The target is a PIN domain-containing protein from the Microgenomates group.

Target sequence: MGKVLIDANVLIGIAREKDALHARAVELMERMKKGYEVWVLNLVVQEAATVLSMRDGMNQARRFHEGYKDLVDVEIGLDNELEKSAWRVFLMQRKKGTSFVDCANLAVIRKYKLDGILTFDEFYPKEIRLSG

Starting binder, a nanobody (VHH) numbered sequentially along its chain: EVQLVESGGRLVRTGGSLRLSCAASGFTISKYGMGWFRQAPGKEREVVAAISSSGDTIWHADSVKGRFTISRDNAKNTVYLQMNSLKPEDTAVYYCAAGLIFWRDESRYRYWGQGTQVTVSS

Computed backbone of the complex, before any changes:
Amino acid sequence: MGKVLIDANVLIGIAREKDALHARAVELMERMKKGYEVWVLNLVVQEAATVLSMRDGMNQARRFHEGYKDLVDVEIGLDNELEKSAWRVFLMQRKKGTSFVDCANLAVIRKYKLDGILTFDEFYPKEIRLSG
Amino acid sequence: EVQLVESGGRLVRTGGSLRLSCAASGFTISKYGMGWFRQAPGKEREVVAAISSSGDTIWHADSVKGRFTISRDNAKNTVYLQMNSLKPEDTAVYYCAAGLIFWRDESRYRYWGQGTQVTVSS
């Protein structure tokens, strides 16, 4: 059984019915739930909740928090070792506007040898990117 | 083919009890949030209860809290609604629905049953 990480933009796409990527995010998740174990970094959940709060208000953020565990099988935290790895990845980036959370996701993928990431973000190498 | 089929709706007296069942086929409910909805004549369909895929998180509408209990049996691919202390106001067609997350909004649910009629007489 494959193991994939889920990015905040997919979580947000699922949670926001009127999001342009909603239908794609839902179809991607339904396909992954059939054959994969879905992982999430807690920092990504926190990012998604914050974006929902800002875009749609606290009621939508609360509903996301109530239900997000249905979308994932494994939730992990950024321990000291992972944080150091995430910083190393982040500080090696040359591109303006690099996200620390994206670099943390890469560190998680490497440490746990995950098969890829559910994301719409082109930051991630194409060979690990699952975007439907 | 994905199907949800409700059963158990019938005529009961005020104060009575009734258990609704929702059998799923064509998919397994173990990875889906489930909900019960109802629609009374001339009214909008409303959420009655919802339950997470694991069963660990349960929500009931205030109008039925303490009287109705949603439950699931993933091994039987079935969701239930136990309805106690029934009132005439509970008269409605009851629908079972499935979605990626248990939601309180019907627009989020992808798969729907045909409904089962519950009528509560004085």

All structures and effects on binding described here are computed, not measured.

The first step combines G33N, D105L and S107R, and the predicted consequence for complex formation is a large loss. In the starting binder, G33 of CDR1 grazes the target's D70, while in CDR3 D105 has no steady partner and S107 forms a hydrogen bond with the target's E17. The variant cannot be placed on the target with confidence, so its new contacts are unknown. An arginine near a glutamate looks attractive on charge alone, but it may be too long for a site that serine already reaches. Because the changes come together, none can be singled out, and the starting design remains the running best.

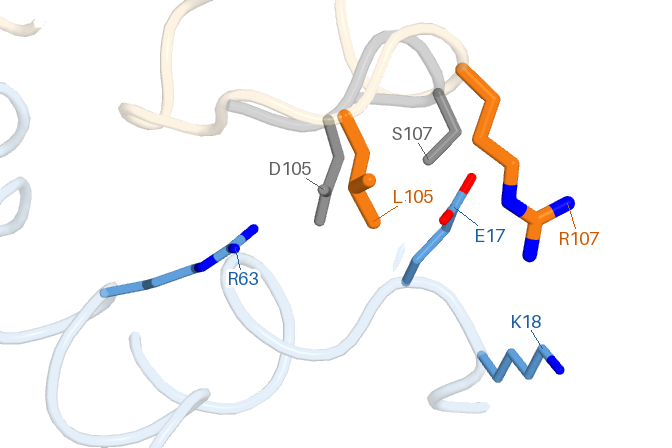
Binder changes S107R and D105L, overlaid on the earlier design's pose near target E17, K18 and R63, with old side chains in gray, new ones in orange and target residues in blue. Only one of the repeated predictions is pictured each time, with dashes for its possible hydrogen bonds; only those that persist from model to model count as bonds in the text.

Introduced into the binder, K31D gives a predicted affinity that is severely compromised. The original lysine, in CDR1, rests against the target's K33 and is tied to it by hydrogen bonds involving the backbone of each residue. With aspartate, no reliable complex emerges. A negative charge might seem the better neighbor for a target lysine, but the target's D73 is also nearby. The likely reading is that the shorter side chain gives up packing and brings an acid toward another acid. The binder keeps K31.

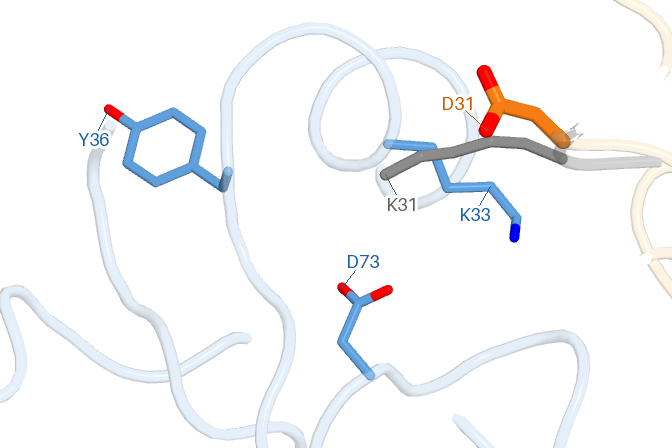
Binder change K31D, overlaid on the earlier design's pose, with target K33, Y36 and D73.

The next step examines G33Y, T57H and L100W, which together are predicted to reduce binding sharply. Beforehand, the binder's G33 and its CDR2 residue T57 only brush the target's D70 and E66, respectively, whereas L100 of CDR3 lies against V26, M29 and K33 on a target helix. The variant finds no convincing position on the target. Every replacement adds a ring, so crowding is a reasonable suspicion, although its location cannot be settled from this combination. None of the changes is carried forward.

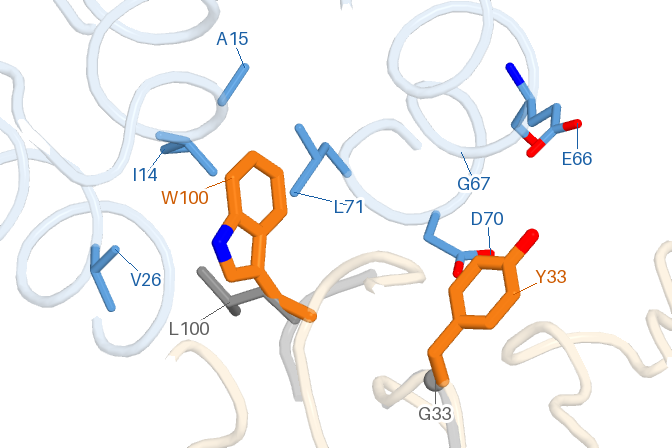
Binder changes L100W and G33Y, overlaid on the earlier design's pose, with target I14, A15, V26, E66, G67, D70 and L71.

For G33D, T57N and R104Q together, the computed consequence is a large loss of binding. The binder's R104, in CDR3, has mixed surroundings: it makes a salt bridge with the target's E66 and lies along the target's R63 despite their shared positive charge. Glutamine would relieve that repulsion but forfeit the salt bridge, and aspartate at binder position 33 would place an acid beside the target's D70. Either could be costly, as could the change at the lightly engaged T57, but there is no dependable structure to decide among them. The running best is unchanged.

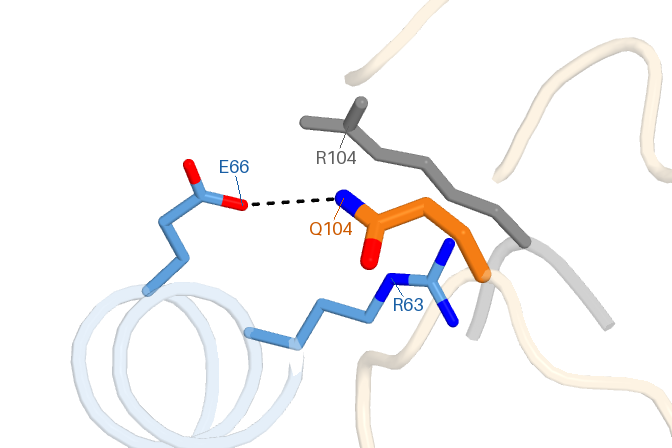
Binder change R104Q, with target R63 and E66.

On its own, G33A gives a modelled affinity that is essentially conserved. Alanine, like glycine, makes only glancing contact with the target's D70. Elsewhere, the binder's R108 adds a hydrogen bond to the backbone of target I14 and contact with target A15, and the binder's Y111 meets target E30, all without a clear net benefit. Position 33 appears to have room for a methyl group, which says little about the larger residues tried there in combination. Glycine is retained.

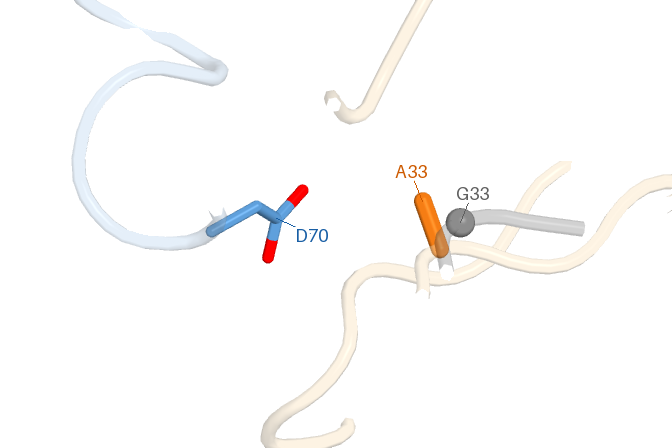
Binder change G33A, with target D70.

With I101R, the prediction is that binding falls steeply. The isoleucine, in CDR3, sits against G67 and L71 of a target helix. Since glycine has no side chain, it leaves a shallow space on a helix that a nonpolar group can cover, here with a leucine alongside. The arginine variant yields no trustworthy bound arrangement, plausibly because its charged end would have to shed water to enter this nonpolar patch. The change is set aside.

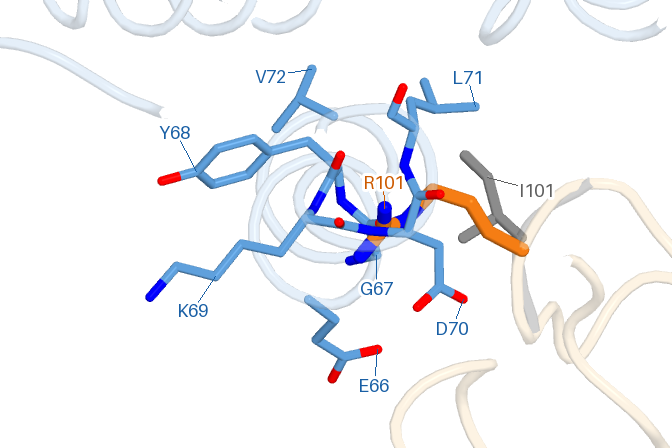
Binder change I101R, overlaid on the earlier design's pose, with the target stretch from E66 to V72.

Placed at the neighboring position, L100H gives an expected affinity that is greatly weakened. Leucine contacts the target's V26, M29 and K33, which offer a largely hydrocarbon surface if the lysine's long stem is included. Histidine is flat and more polar, with ring nitrogens that need hydrogen-bonding partners. Its contacts cannot be read because the variant's placement is uncertain, but the result suggests that this surface prefers an aliphatic side chain. L100 stays.

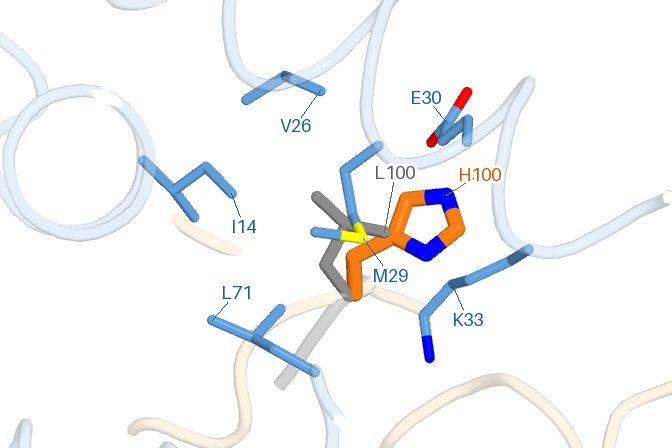
Binder change L100H, overlaid on the earlier design's pose, with target I14, V26, M29, E30, K33 and L71.

The change S53N, in CDR2, has a loss as its predicted consequence for complex formation. Serine forms hydrogen bonds with the target's D70 through both its backbone and its hydroxyl. Asparagine keeps the backbone bond and rests against D70, but its side chain now bonds to that residue's backbone. Farther away, the binder's L100 gains contact with target I14, while its R104 loses packing against target R63. Trading a bond to a charged carboxylate for one to the backbone may account for the decline, and the change is not kept.

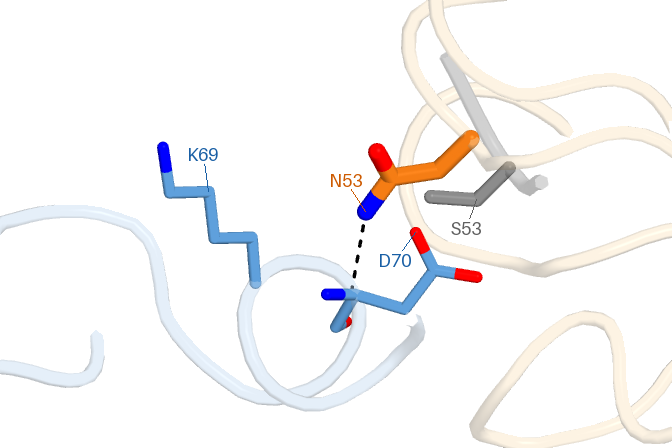
Binder change S53N, with target K69 and D70.

Next comes S52R, also in CDR2, and it is computed to reduce binding heavily. The binder's serine lies just within reach of the target's D70, so an arginine could in principle pair with that acid. Instead, the variant has no well-defined position on the target. The site may be too tight for a long side chain, whatever its charge. The starting design is still the running best.

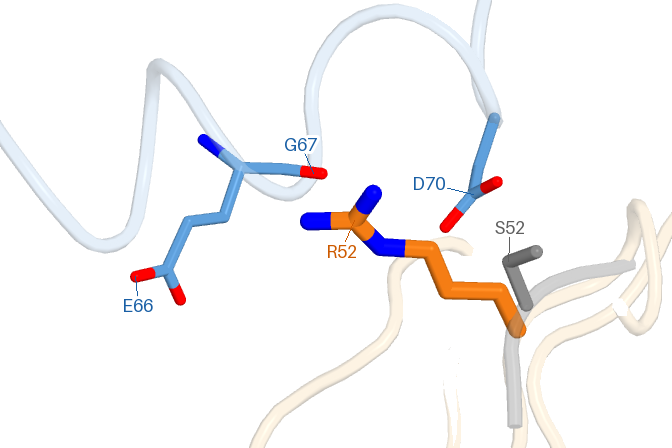
Binder change S52R, with target E66, G67 and D70.

The modelled consequence of F102N is a large loss in complex formation. The phenylalanine, in CDR3, covers the target's E66 and G67, while its backbone forms a hydrogen bond with the target's D70. Asparagine could offer the same backbone bond, yet no credible complex is obtained. This points to the ring itself, which probably supplies a broad surface against the helix and may help hold the loop in shape. F102 is retained.

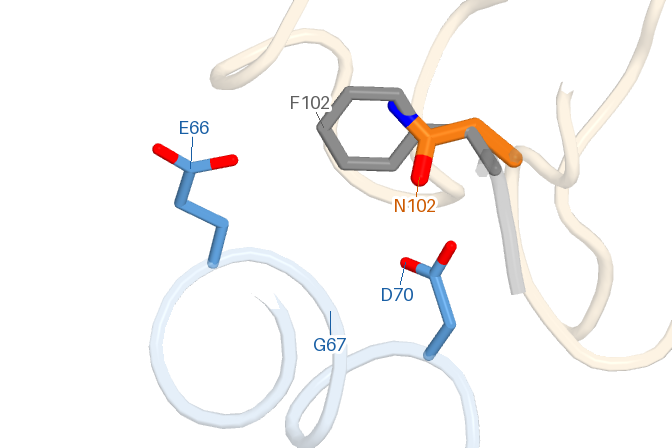
Binder change F102N, with target E66, G67 and D70.

Introduced into CDR2, S53K gives a predicted affinity that is improved. Serine reaches only the target's D70. Lysine preserves the backbone bond to that residue, lies along it, donates hydrogen bonds to the backbone of target D70 and V72, and forms a salt bridge with target D73. Its length and charge seem to outweigh the nearness of the target's positive K33. The interface also adjusts elsewhere: the binder's Y32 engages target E30 and K33, its L100 loses contact with target V26, and its F102 loses contact with target E66 and the bond to D70. This variant becomes the running best.

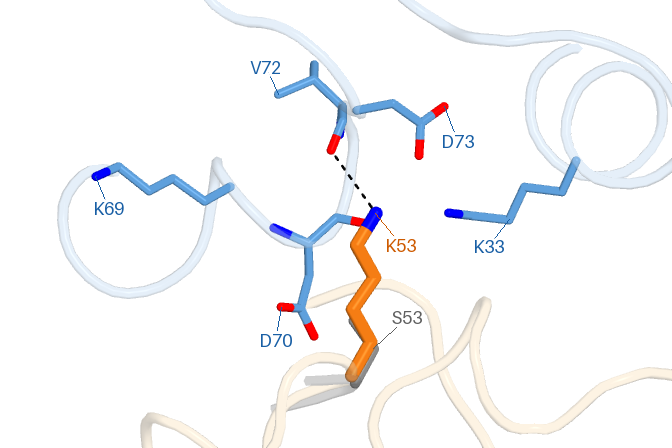
Binder change S53K, with target K33, K69, D70, V72 and D73.

The following step applies I29F, K53R and D105E to that design, and the set is predicted to enhance binding. Binder position 29, in CDR1, has no steady target contact before or after. Arginine at 53 reproduces the lysine's interactions with the target's D70, V72 and D73. The binder's D105 makes a salt bridge with target R63 in the running best, whereas E105 scarcely reaches it. Meanwhile, the binder's L100 gains contact with target V26 and E30, and its F102 moves onto target E66 and away from A15, R63 and F64. These contacts do not readily explain the gain, and no single change can take the credit. All three pass into the new running best.

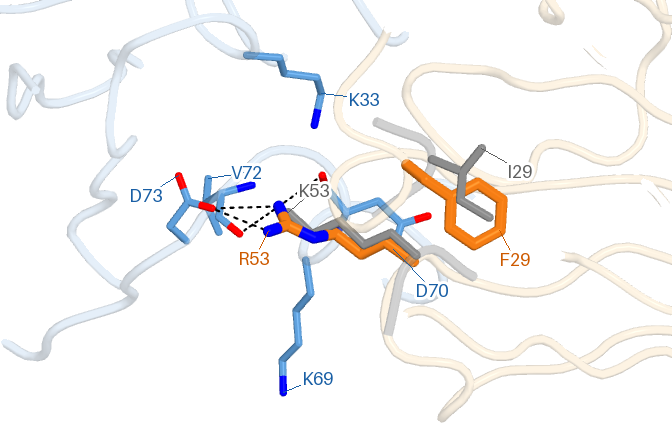
Binder changes K53R and I29F, with target K33, K69, D70, V72 and D73.

When S52R is made in this new background, the predicted consequence is a large loss. This time the contacts can be read. Where serine only skims the target's D70, arginine presses against it and forms a hydrogen bond with the backbone of target E66, and the binder's E105 gains a salt bridge with target R63. Added contacts do not account for a loss, so crowding or the cost of burying a charge may be responsible. With similar outcomes in both backgrounds, position 52 seems unsuited to arginine, and serine stays.

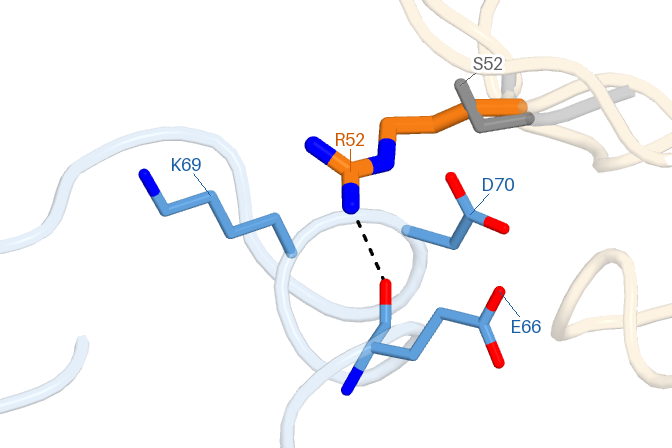
Binder change S52R, with target E66, K69 and D70.

Introduced into CDR3, I101M gives a computed affinity that is improved. Isoleucine touches the target's G67 and L71; methionine keeps both and extends to the target's F64, Y68 and D70. The adjacent binder residue, L100, also gains a backbone hydrogen bond to target K33. Being unbranched and flexible, methionine can presumably follow the helix surface farther than isoleucine does, without the charge that arginine brought to the same position. I101M joins the running best.

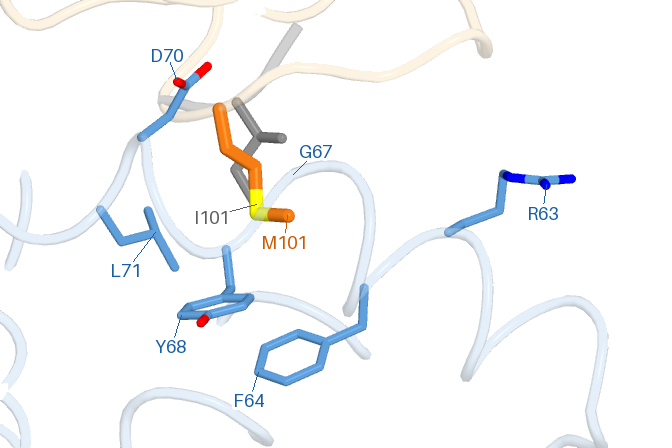
Binder change I101M, with target R63, F64, G67, Y68, D70 and L71.

For Y111Q, the prediction is little or no effect on binding. In the running best, this CDR3 tyrosine leans on the target's E30 and forms a hydrogen bond with it, whereas glutamine holds no lasting target contact. The lost interaction may matter little because E30 has other partners in the binder's Y32 and R110. The change offers no advantage, so tyrosine remains.

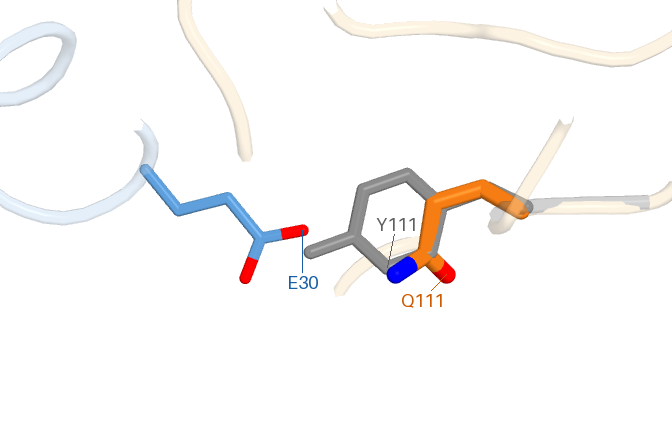
Binder change Y111Q, with target E30.

The change T28V, in CDR1, is expected to make no appreciable difference to complex formation. Threonine forms a hydrogen bond with the backbone of the target's K33. Valine has a similar shape but no hydroxyl, and merely grazes that residue. Elsewhere, the binder's R110 gains a salt bridge with target E27. That may compensate, or the original bond may be worth little in competition with water. The running best keeps T28.

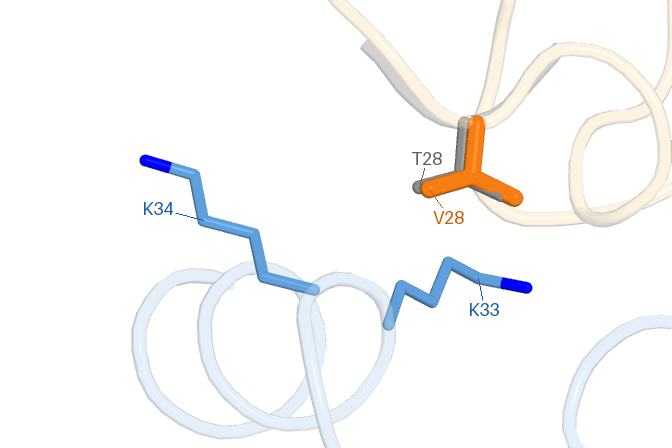
Binder change T28V, with target K33 and K34.

Placed in the binder, F102R gives a predicted affinity that is compromised. The backbone hydrogen bond to the target's D70, present in the running best, survives, but the packing against target E66 disappears. Neighboring binder residues loosen too: M101 parts from target F64 and Y68, and L100 loses its backbone bond to target K33. New salt bridges from binder E105 and R110 to target R63 and E27, and a bond from binder R108 to the backbone of target I14, do not make up the difference. Together with the asparagine result, this suggests that the ring supports the fit of the surrounding loop. The change is not adopted.

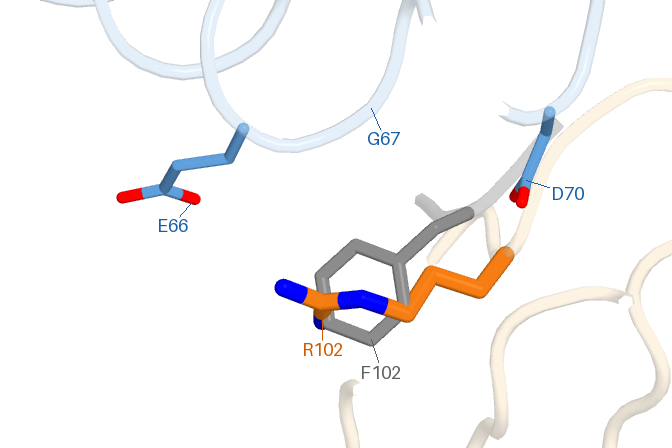
Binder change F102R, with target E66, G67 and D70.

The best design overall differs from the start by I29F, S53R, I101M and D105E. It is predicted to bind far better than the starting binder, and its interface is modelled with confidence.

Final sequence: EVQLVESGGRLVRTGGSLRLSCAASGFTFSKYGMGWFRQAPGKEREVVAAISRSGDTIWHADSVKGRFTISRDNAKNTVYLQMNSLKPEDTAVYYCAAGLMFWREESRYRYWGQGTQVTVSS

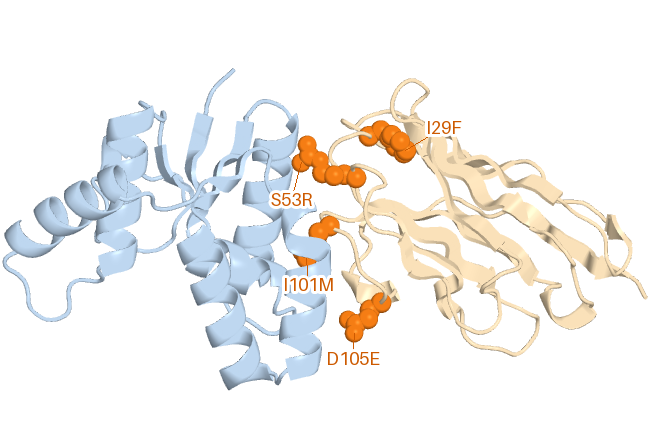
The whole final complex, with the target in pale blue, the binder in pale orange and the side chains that differ from the start as orange spheres.

Against this target, the predictions favor a nonpolar run in CDR3: leucine at 100 for the helix bearing target V26 and M29, methionine at 101 for the surface between target F64 and L71, and phenylalanine at 102 beside target E66. They also favor long, positive side chains near the target's D73, namely lysine at binder position 31 and lysine or arginine at 53. Around this core, the modelled binder sets W103 against target A15 and R63, R104 against E66, S107 and R108 against E17, and Y32 and R110 against E30, although no step isolates their contributions. The individual worth of the binder's F29 and E105 is likewise unresolved.

The predictions tolerate valine at binder position 28, alanine at 33 and glutamine at 111. They disfavor the polar or charged replacements tried at 100 to 102, aspartate at 31, asparagine at 53 and arginine at 52. Residues larger than alanine at 33 deserve caution, though they appear only in combinations. A nearby target acid is not reason enough to add a positive charge: the predicted benefit comes where the side chain appears to have both the room and the reach to pair with it.